Researcher: The target is a DUF1564 family protein from Leptospira, or possibly one domain of it: MEEKFVQYLIRKKVLRRIDLRVSSDLSLLWDFAVRKTGDPKFLYSHLLQSYRIRKVGGRLSQWEFRKFARNDSRKRICVDFRDYWESACLAYGHGTSVSGFMNALLELEKDRLSRPSALFGLDRVA

The starting binder is a nanobody: QVQLVETGGGLVQPGGSLRLSCTASGFSLSLFYVTWYRQAPGKQRELVAVINTDGDRTNYTDSVRGRFTISRDNTKNMVYLQMNSLKPEDTAVYYCNVPPNDSWGQGTQVTVSS

In silico complex, binder last:
């Protein structure tokens, strides 16, 4: 997507540019998942959809949300404006930052995100 | 950068056993499915076994089912392939892999011979 068009969409409140912190140990999974979904905004939306569909809110009540150090990744990404608002509201409700919340969702989704596509002949998992 | 190291191969008689190990440097295996592949001389690399991130789900190619067991110890950043009742047709270089990896390591040679 061209940068001029991205700036237009930001001004129209379709997209929002954010700084998302990603824990150093999750950064490889984040980068892989962005490649798999095609764009950071699609991964971001997928993680929120997984929160709703898999009803992980109960698991998050016991979750130790991450705190971020200087050496943790900083992902400057554009996301859907409504997704950012939803993530901010959900993060507040769970007593954490947006970055803390999204890192928790990423970690909870690791199994689905890391499933190799080359396993169709063997991937008849229960 | 993703680096995987396979160890534990060797020369063994038919009916023997070996335990292969896969470890990673620079990242945590616990985030990823881990897959064992093997490649015999003159053949294509074939999938052998797979294990999910927590280790509670596994699958195997039919020719090794019941003889090989894939397992993981996420606290040690290790994945294992226990190979029992080895046959000459199991002779191959064995590789482990994770989805973000785009290059094969050296592998570990398993040779089953009378």
């Amino acid at each position: 997507m061209e940068e001029k068009f991205v700036q237009y969409l930001i001004r129209k409140k379709v997209l929002r540019r954010i700084d998302l912190r990603v824990s150093s140990d999750l950064s490889l999974l984040w980068d892989f998942a962005v490649r798999k979904t095609g764009d950071p905004k699609f991964l971001y939306s997928h993680l929120l959809q997984s929160y709703r569909i898999r009803k992980v809110g109960g698991r998050l009540s016991q979750w130790e949300f991450r705190k971020f150090a200087r050496n943790d990744s900083r992902k400057r990404i554009c996301v859907d404006f409504r997704d950012y608002w939803e993530s901010a509201c959900l993060a507040y409700g769970h007593g954490t930052s947006v970055s803390g919340f999204m890192n928790a969702l990423l970690e909870l989704e690791k199994d689905r995100l890391s499933r190799p596509s080359a396993l169709f002949g063997l991937d008849r998992v229960a | 950068q993703v680096q995987l190291v396979e160890t534990g191969g060797g020369l063994v008689q038919p009916g023997g056993s070996l335990r292969l190990s896969c470890t990673a440097s620079g990242f945590s295996l616990s985030l990823f499915y881990v897959t064992w592949y093997r490649q015999a001389p003159g053949k294509q690399r074939e999938l052998v076994a797979v294990i999910n991130t927590d280790g509670d789900r596994t699958n195997y190619t039919d020719s090794v089912r019941g003889r090989f067991t894939i397992s993981r110890d996420n606290t040690k950043n290790m994945v294992y392939l226990q190979m029992n009742s080895l046959k000459p047709e199991d002779t191959a270089v064995y590789y482990c892999n994770v989805p973000p990896n785009d290059s094969w390591g050296q592998g570990t040679q398993v040779t089953v011979s009378s």

With each chain numbered sequentially, where do they meet?

Modeller: On a mostly helical surface. The binder's Phe27, Leu31, Phe32 and Pro100 cover the target's hydrophobic Leu26, Leu28, Leu29 and Phe32. Binder Tyr33, Thr53 and Asp54 meet a polar stretch from target Lys110 to Arg115. These structures and all the outcomes come from computation, not measurement.

Researcher: The first step swaps the binder's Ser30 to Arg, Asn52 to Leu and Pro100 to Phe. What happens?

Modeller: Predicted binding is much weaker, with no reliable placement of the binder. Pro100 in CDR3 lay against target Leu28 and Phe32, where a larger ring may not fit, but any swap could be responsible.

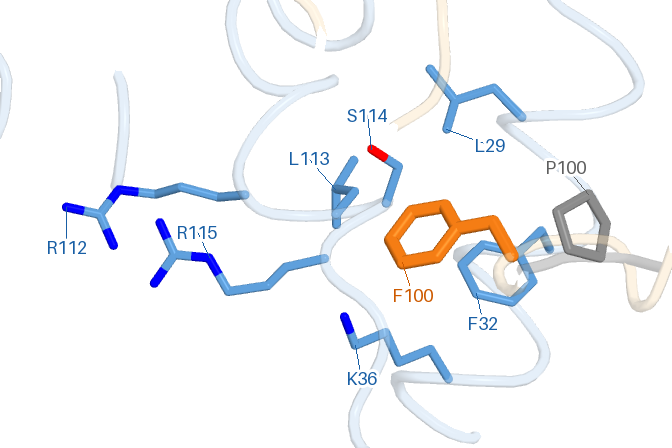
Pro100 to Phe, overlaid on the earlier pose near target Leu29, Phe32 and Ser114, with the old side chain gray, the new orange and target residues blue. Only one of the repeated predictions is pictured each time, with dashes for its possible hydrogen bonds; some don't hold up in repeat predictions, and the text doesn't count them.

Researcher: And Tyr33 to Thr, Asn59 to Tyr and Pro100 to Tyr?

Modeller: A large predicted loss, again without a dependable pose. Tyr33 in CDR1 hydrogen-bonded to target Asp111 and Arg115 and covered Pro116; threonine probably cannot span that surface.

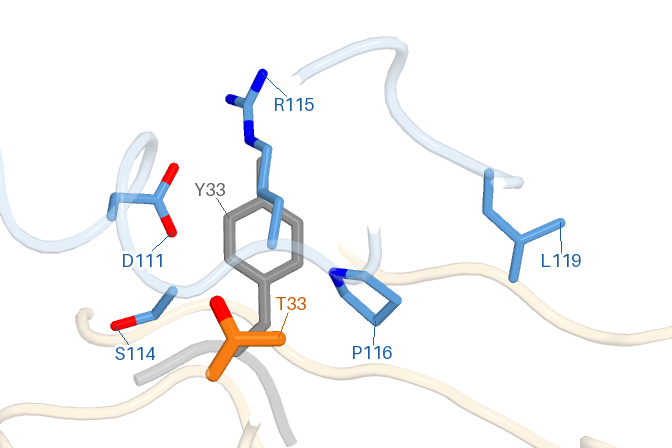
Tyr33 to Thr beside target Asp111, Arg115 and Pro116.

Researcher: What about Ser30 to Arg with Asn59 to Lys?

Modeller: Predicted binding is stronger. Ser30 in CDR1 only grazed the target, whereas arginine forms salt bridges with its Asp25 and Glu107, despite the positive Arg66 and Lys110 nearby. In CDR2, Lys59 turns a faint contact into packing against target Leu122. Either may help, and both enter the working design.

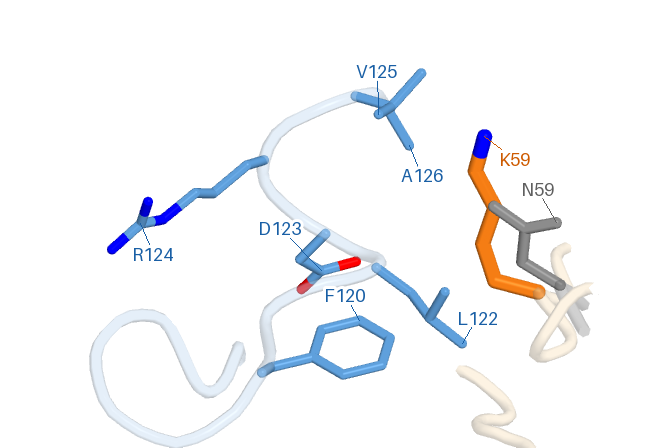
Asn59 to Lys near target Leu122, Asp123 and Arg124.

Researcher: From there, Phe27 to Tyr, Arg30 to Leu and Thr35 to Leu?

Modeller: That is a far poorer predicted binder. Tyr27 still meets target Leu28 and Leu35 reaches target Pro116, but uncharged Leu30 gives up the salt bridges, one plausible cost.

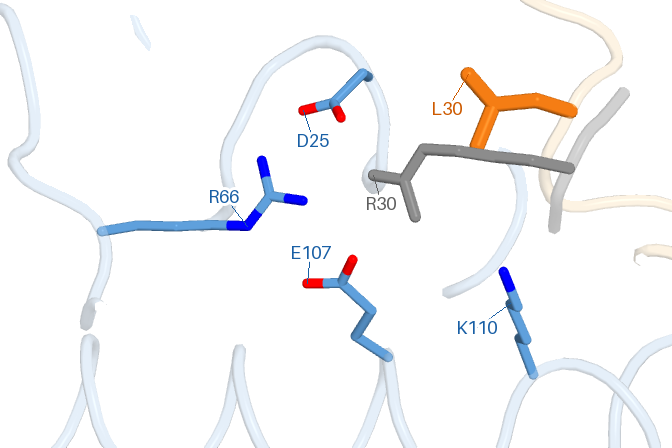
Arg30 to Leu near target Asp25, Glu107 and Lys110.

Researcher: Thr35 to Tyr with Arg57 to Tyr?

Modeller: Predicted binding is much weaker. Tyr35 rests on target Pro116, and position 57 in CDR2 sheds a like-charge encounter with target Arg115. Both sound helpful, so the contacts don't explain this.

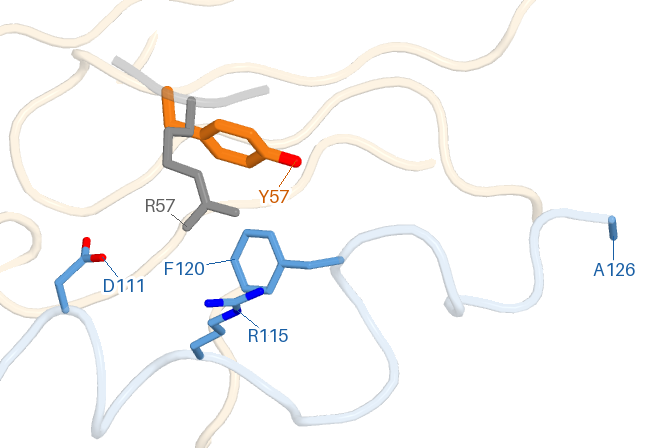
Arg57 to Tyr near target Asp111 and Arg115.

Researcher: How do the binder's Phe32 to Trp and Thr53 to His fare?

Modeller: They bring a large predicted loss. Trp32 additionally reaches the target's Phe32, but His53 trades threonine's hydrogen bonds to target Asp111 for one to Ser114. Binder Tyr33 loses its backbone bond to that serine, and binder Asp54 its salt bridge to target Lys110. The added bulk may displace neighbours.

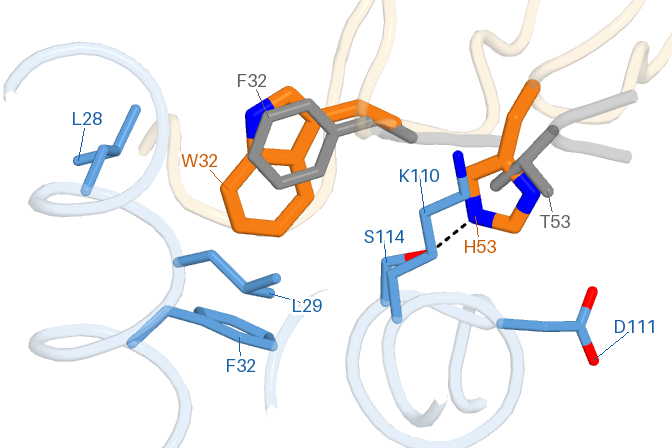
Phe32 to Trp and Thr53 to His against target Leu28, Phe32, Asp111 and Ser114.

Researcher: Binder Phe32 to Val, Tyr33 to Trp and Pro99 to Arg?

Modeller: Predicted binding is weaker. Trp33 preserves tyrosine's contacts, but the shorter Val32 lets go of target Leu28 and Leu29. Arg99 bonds to the backbone of target Arg115 while approaching the positive Lys36, and binder Asp54 loses its salt bridge.

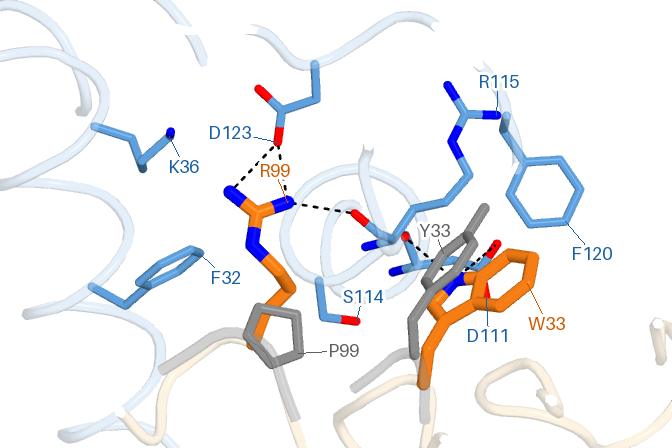
Tyr33 to Trp and Pro99 to Arg near target Lys36, Asp111 and Arg115.

Researcher: Binder Phe32 to Leu, Thr53 to Val and Pro99 to Gln?

Modeller: A far poorer predicted binder, with no trustworthy pose. Valine has threonine's shape without its hydroxyl, so the side-chain bond to target Asp111 is impossible, though the other swaps may matter too.

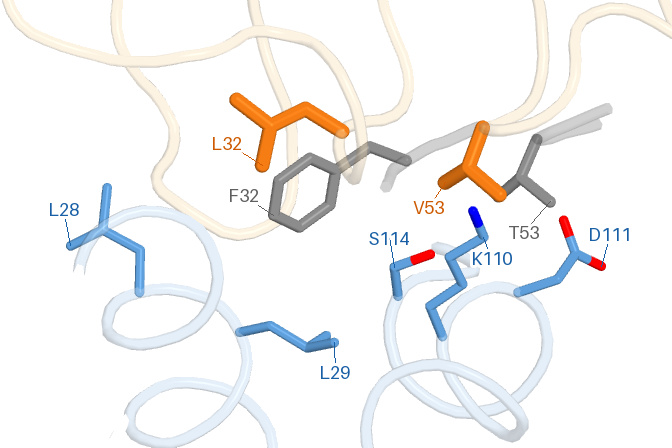
Thr53 to Val and Phe32 to Leu near target Leu28, Leu29 and Asp111.

Researcher: Binder Phe32 to Val with Pro100 to Tyr?

Modeller: The predicted loss is large, and the placement uncertain. Both original residues touched target Leu28, so the pair may disrupt that hydrophobic patch from either side.

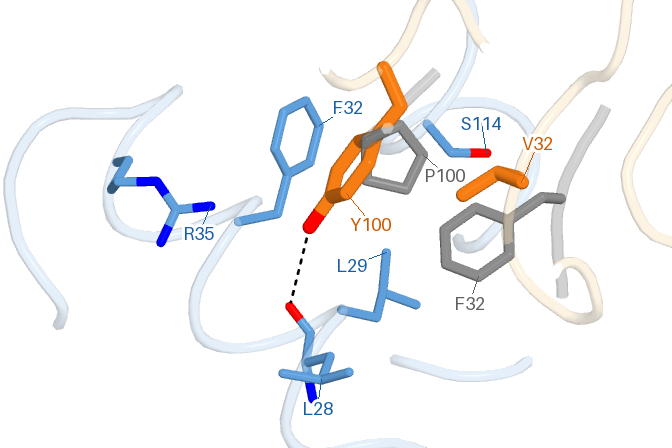
Pro100 to Tyr and Phe32 to Val near target Leu28, Leu29 and Phe32.

Researcher: Phe27 to Thr and Arg57 to Thr?

Modeller: Predicted binding is weaker. Thr27 still touches target Leu28, perhaps covering it less well, while Thr57 makes no lasting contact. The cause is unclear.

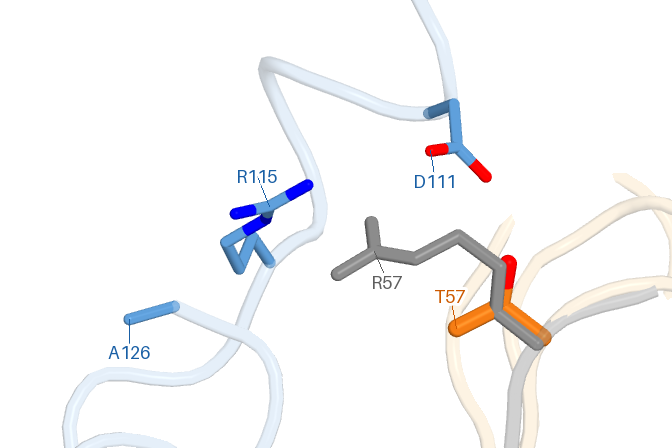
Arg57 to Thr near target Asp111 and Arg115.

Researcher: Lys59 to Ile and Pro100 to Leu?

Modeller: A large predicted loss, with no settled pose. Both replacements could suit their hydrophobic neighbours on the target, but leucine lacks proline's backbone constraint, which may shape CDR3.

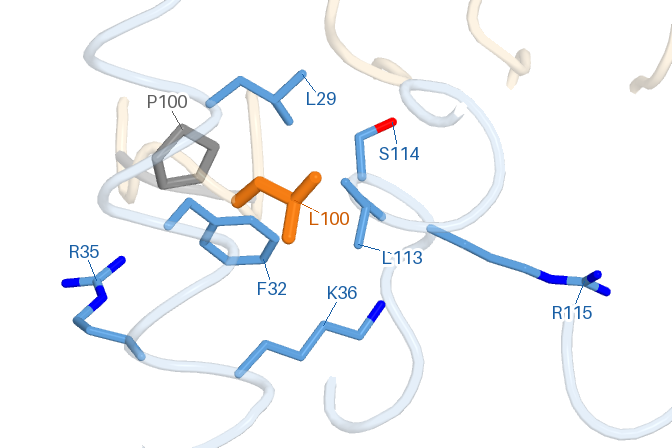
Pro100 to Leu, overlaid on the earlier pose near target Leu29, Phe32 and Arg35.

Researcher: Tyr33 to Lys, Arg57 to Tyr and Pro100 to Val?

Modeller: Predicted binding is far weaker, and the binder cannot be placed reliably. Lysine would replace a flat ring with a positive charge beside target Arg115, possibly compounding the removal of proline.

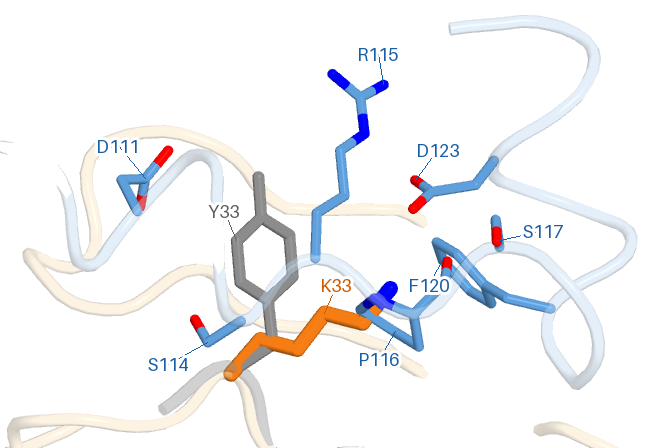
Tyr33 to Lys, overlaid on the earlier pose near target Asp111, Arg115 and Pro116.

Researcher: Phe27 to Ile, Tyr33 to Phe and Pro99 to Gly?

Modeller: Predicted binding is essentially unchanged, so the working design stays. Ile27 still meets target Leu28, while Gly99 only brushes the surface. Phe33 loses the hydroxyl bond to target Asp111 but keeps the packing and backbone bond, and adds target Leu119. The ring seems more important than the hydroxyl.

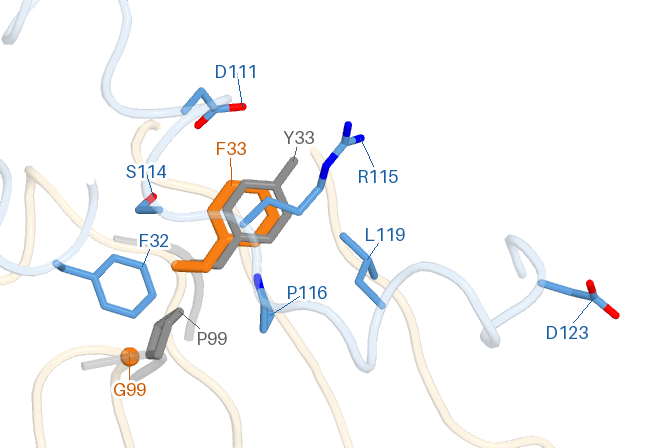
Tyr33 to Phe and Pro99 to Gly near target Phe32, Asp111 and Leu119.

Researcher: Lys59 to Ile, Pro99 to Leu and Pro100 to Trp?

Modeller: This is a much poorer predicted binder, lacking a credible pose. Both prolines lay against the target's Phe32, and bulkier, less constrained replacements may spoil that fit.

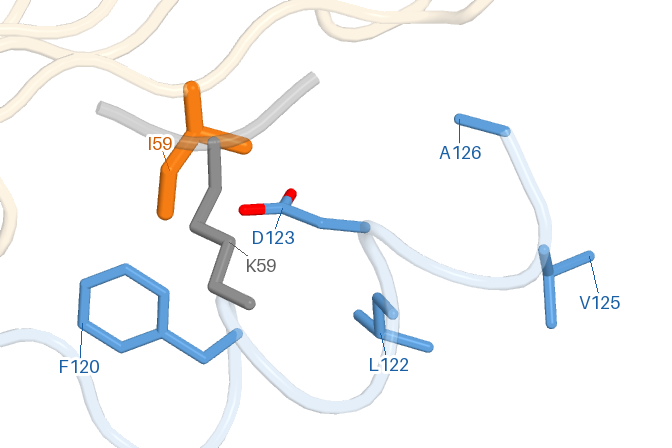
Lys59 to Ile near target Phe120, Leu122 and Asp123.

Researcher: Tyr33 to Phe, Arg57 to Pro and Asp102 to Gln?

Modeller: A large predicted loss. Phe33 packs much as tyrosine did, and position 102 still only skims target Arg35. Pro57 makes no stable contact and might distort CDR2, where Asp54 loses its salt bridge to target Lys110.

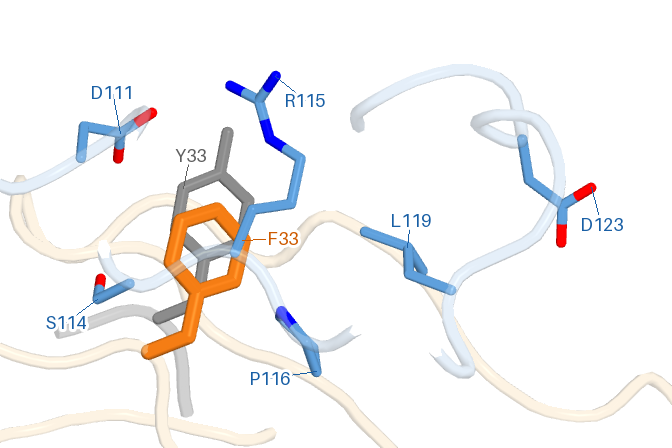
Tyr33 to Phe against target Asp111, Ser114 and Pro116.

Researcher: Binder Phe32 to Gly with Arg57 to His?

Modeller: Predicted binding is much weaker, with no convincing pose. Glycine removes the whole side chain that covered target Leu28 and Leu29, a likely cost, though histidine's share is unknown.

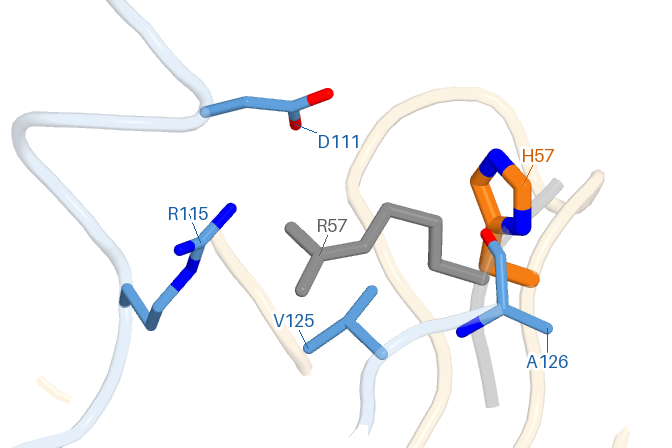
Arg57 to His near target Asp111 and Arg115.

Researcher: Binder Ser28 to Thr, Tyr33 to Phe and Asn52 to Tyr?

Modeller: Another large predicted loss, without a firm placement. In the working design Asn52 hydrogen-bonds to target Asp111, as does Tyr33. Changing both may leave that carboxylate short of partners.

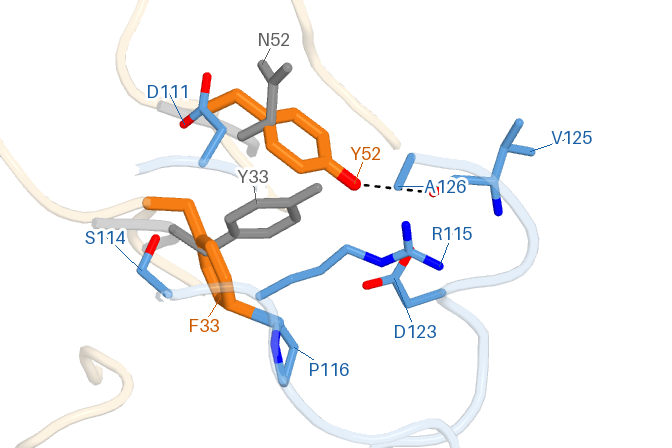
Tyr33 to Phe and Asn52 to Tyr near target Asp111, Ser114 and Arg115.

Researcher: Leu31 to Trp, Arg57 to Gln and Lys59 to Tyr?

Modeller: This is a predicted gain, and all three swaps join the working design. Leu31 in CDR1 touched target Leu26 and Leu29. Tryptophan keeps those, extends to Glu107 and Lys110, and hydrogen-bonds to Asp25, although binder Arg30 loses its salt bridges. Gln57 removes the like charge near target Arg115, and Tyr59 lies against target Leu119 instead of Leu122. Tryptophan's broad ring and polar NH plausibly suit this mixed surface, but its contribution isn't isolated.

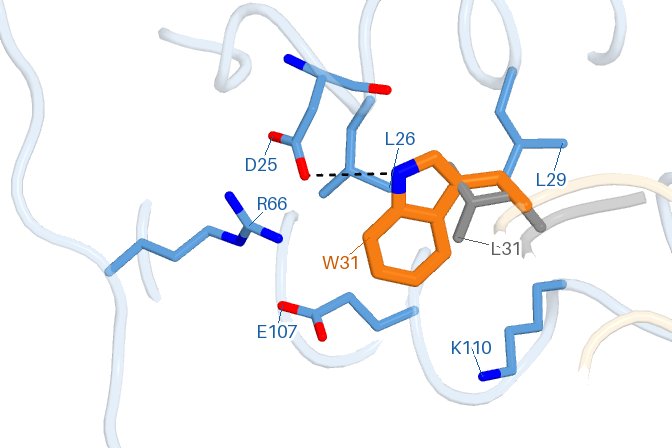
Leu31 to Trp among target Asp25, Leu26, Leu29, Glu107 and Lys110.

Researcher: Asn52 to Asp and Thr53 to Ala?

Modeller: Predicted binding is far weaker. Asp52 replaces a hydrogen bond to target Asp111 with a like charge, and binder Asp54 now sits near that acid too. Ala53 keeps the backbone bond but loses the side-chain one. Repulsion and lost bonding probably combine.

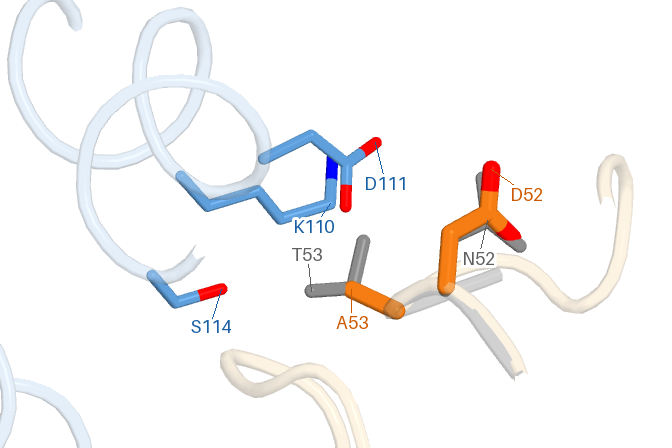
Thr53 to Ala and Asn52 to Asp near target Lys110 and Asp111.

Researcher: Which design comes out best overall?

Modeller: The one carrying Arg30, Trp31, Gln57 and Tyr59, a much stronger predicted binder than the start, with a confidently modelled interface: QVQLVETGGGLVQPGGSLRLSCTASGFSLRWFYVTWYRQAPGKQRELVAVINTDGDQTYYTDSVRGRFTISRDNTKNMVYLQMNSLKPEDTAVYYCNVPPNDSWGQGTQVTVSS

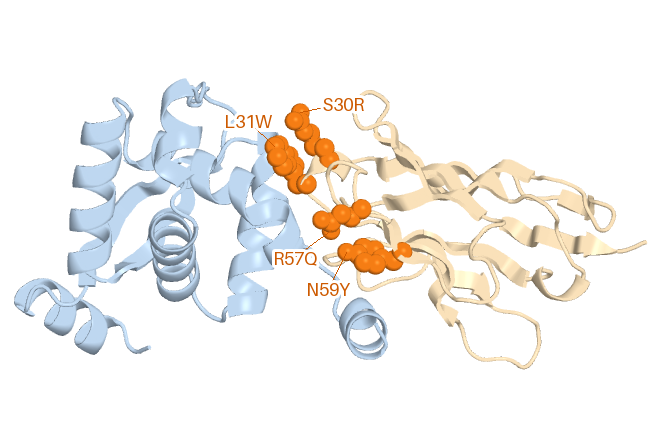
The final complex, with the target pale blue, the binder pale orange and side chains changed from the start as orange spheres.

Researcher: So what does this target want from a binder?

Modeller: The predictions favor covering its Leu26, Leu28 and Leu29 with the binder's Trp31, Phe32 and compact Pro100, supported by a hydrophobic residue at 27. They favor an aromatic ring at binder position 33, across target Ser114 to Pro116, and accommodate Tyr59 against target Leu119. Target Asp111 suits small, neutral hydrogen-bond donors, the binder's Asn52 and Thr53, while binder Asp54 pairs with target Lys110.

They argue against another acid beside target Asp111, enlarging binder Thr35, resizing binder Phe32 or replacing Pro100. Removing the positive charge at binder position 57 is no guarantee of a predicted gain. Since the swaps always came in groups, these preferences for individual positions remain inferences.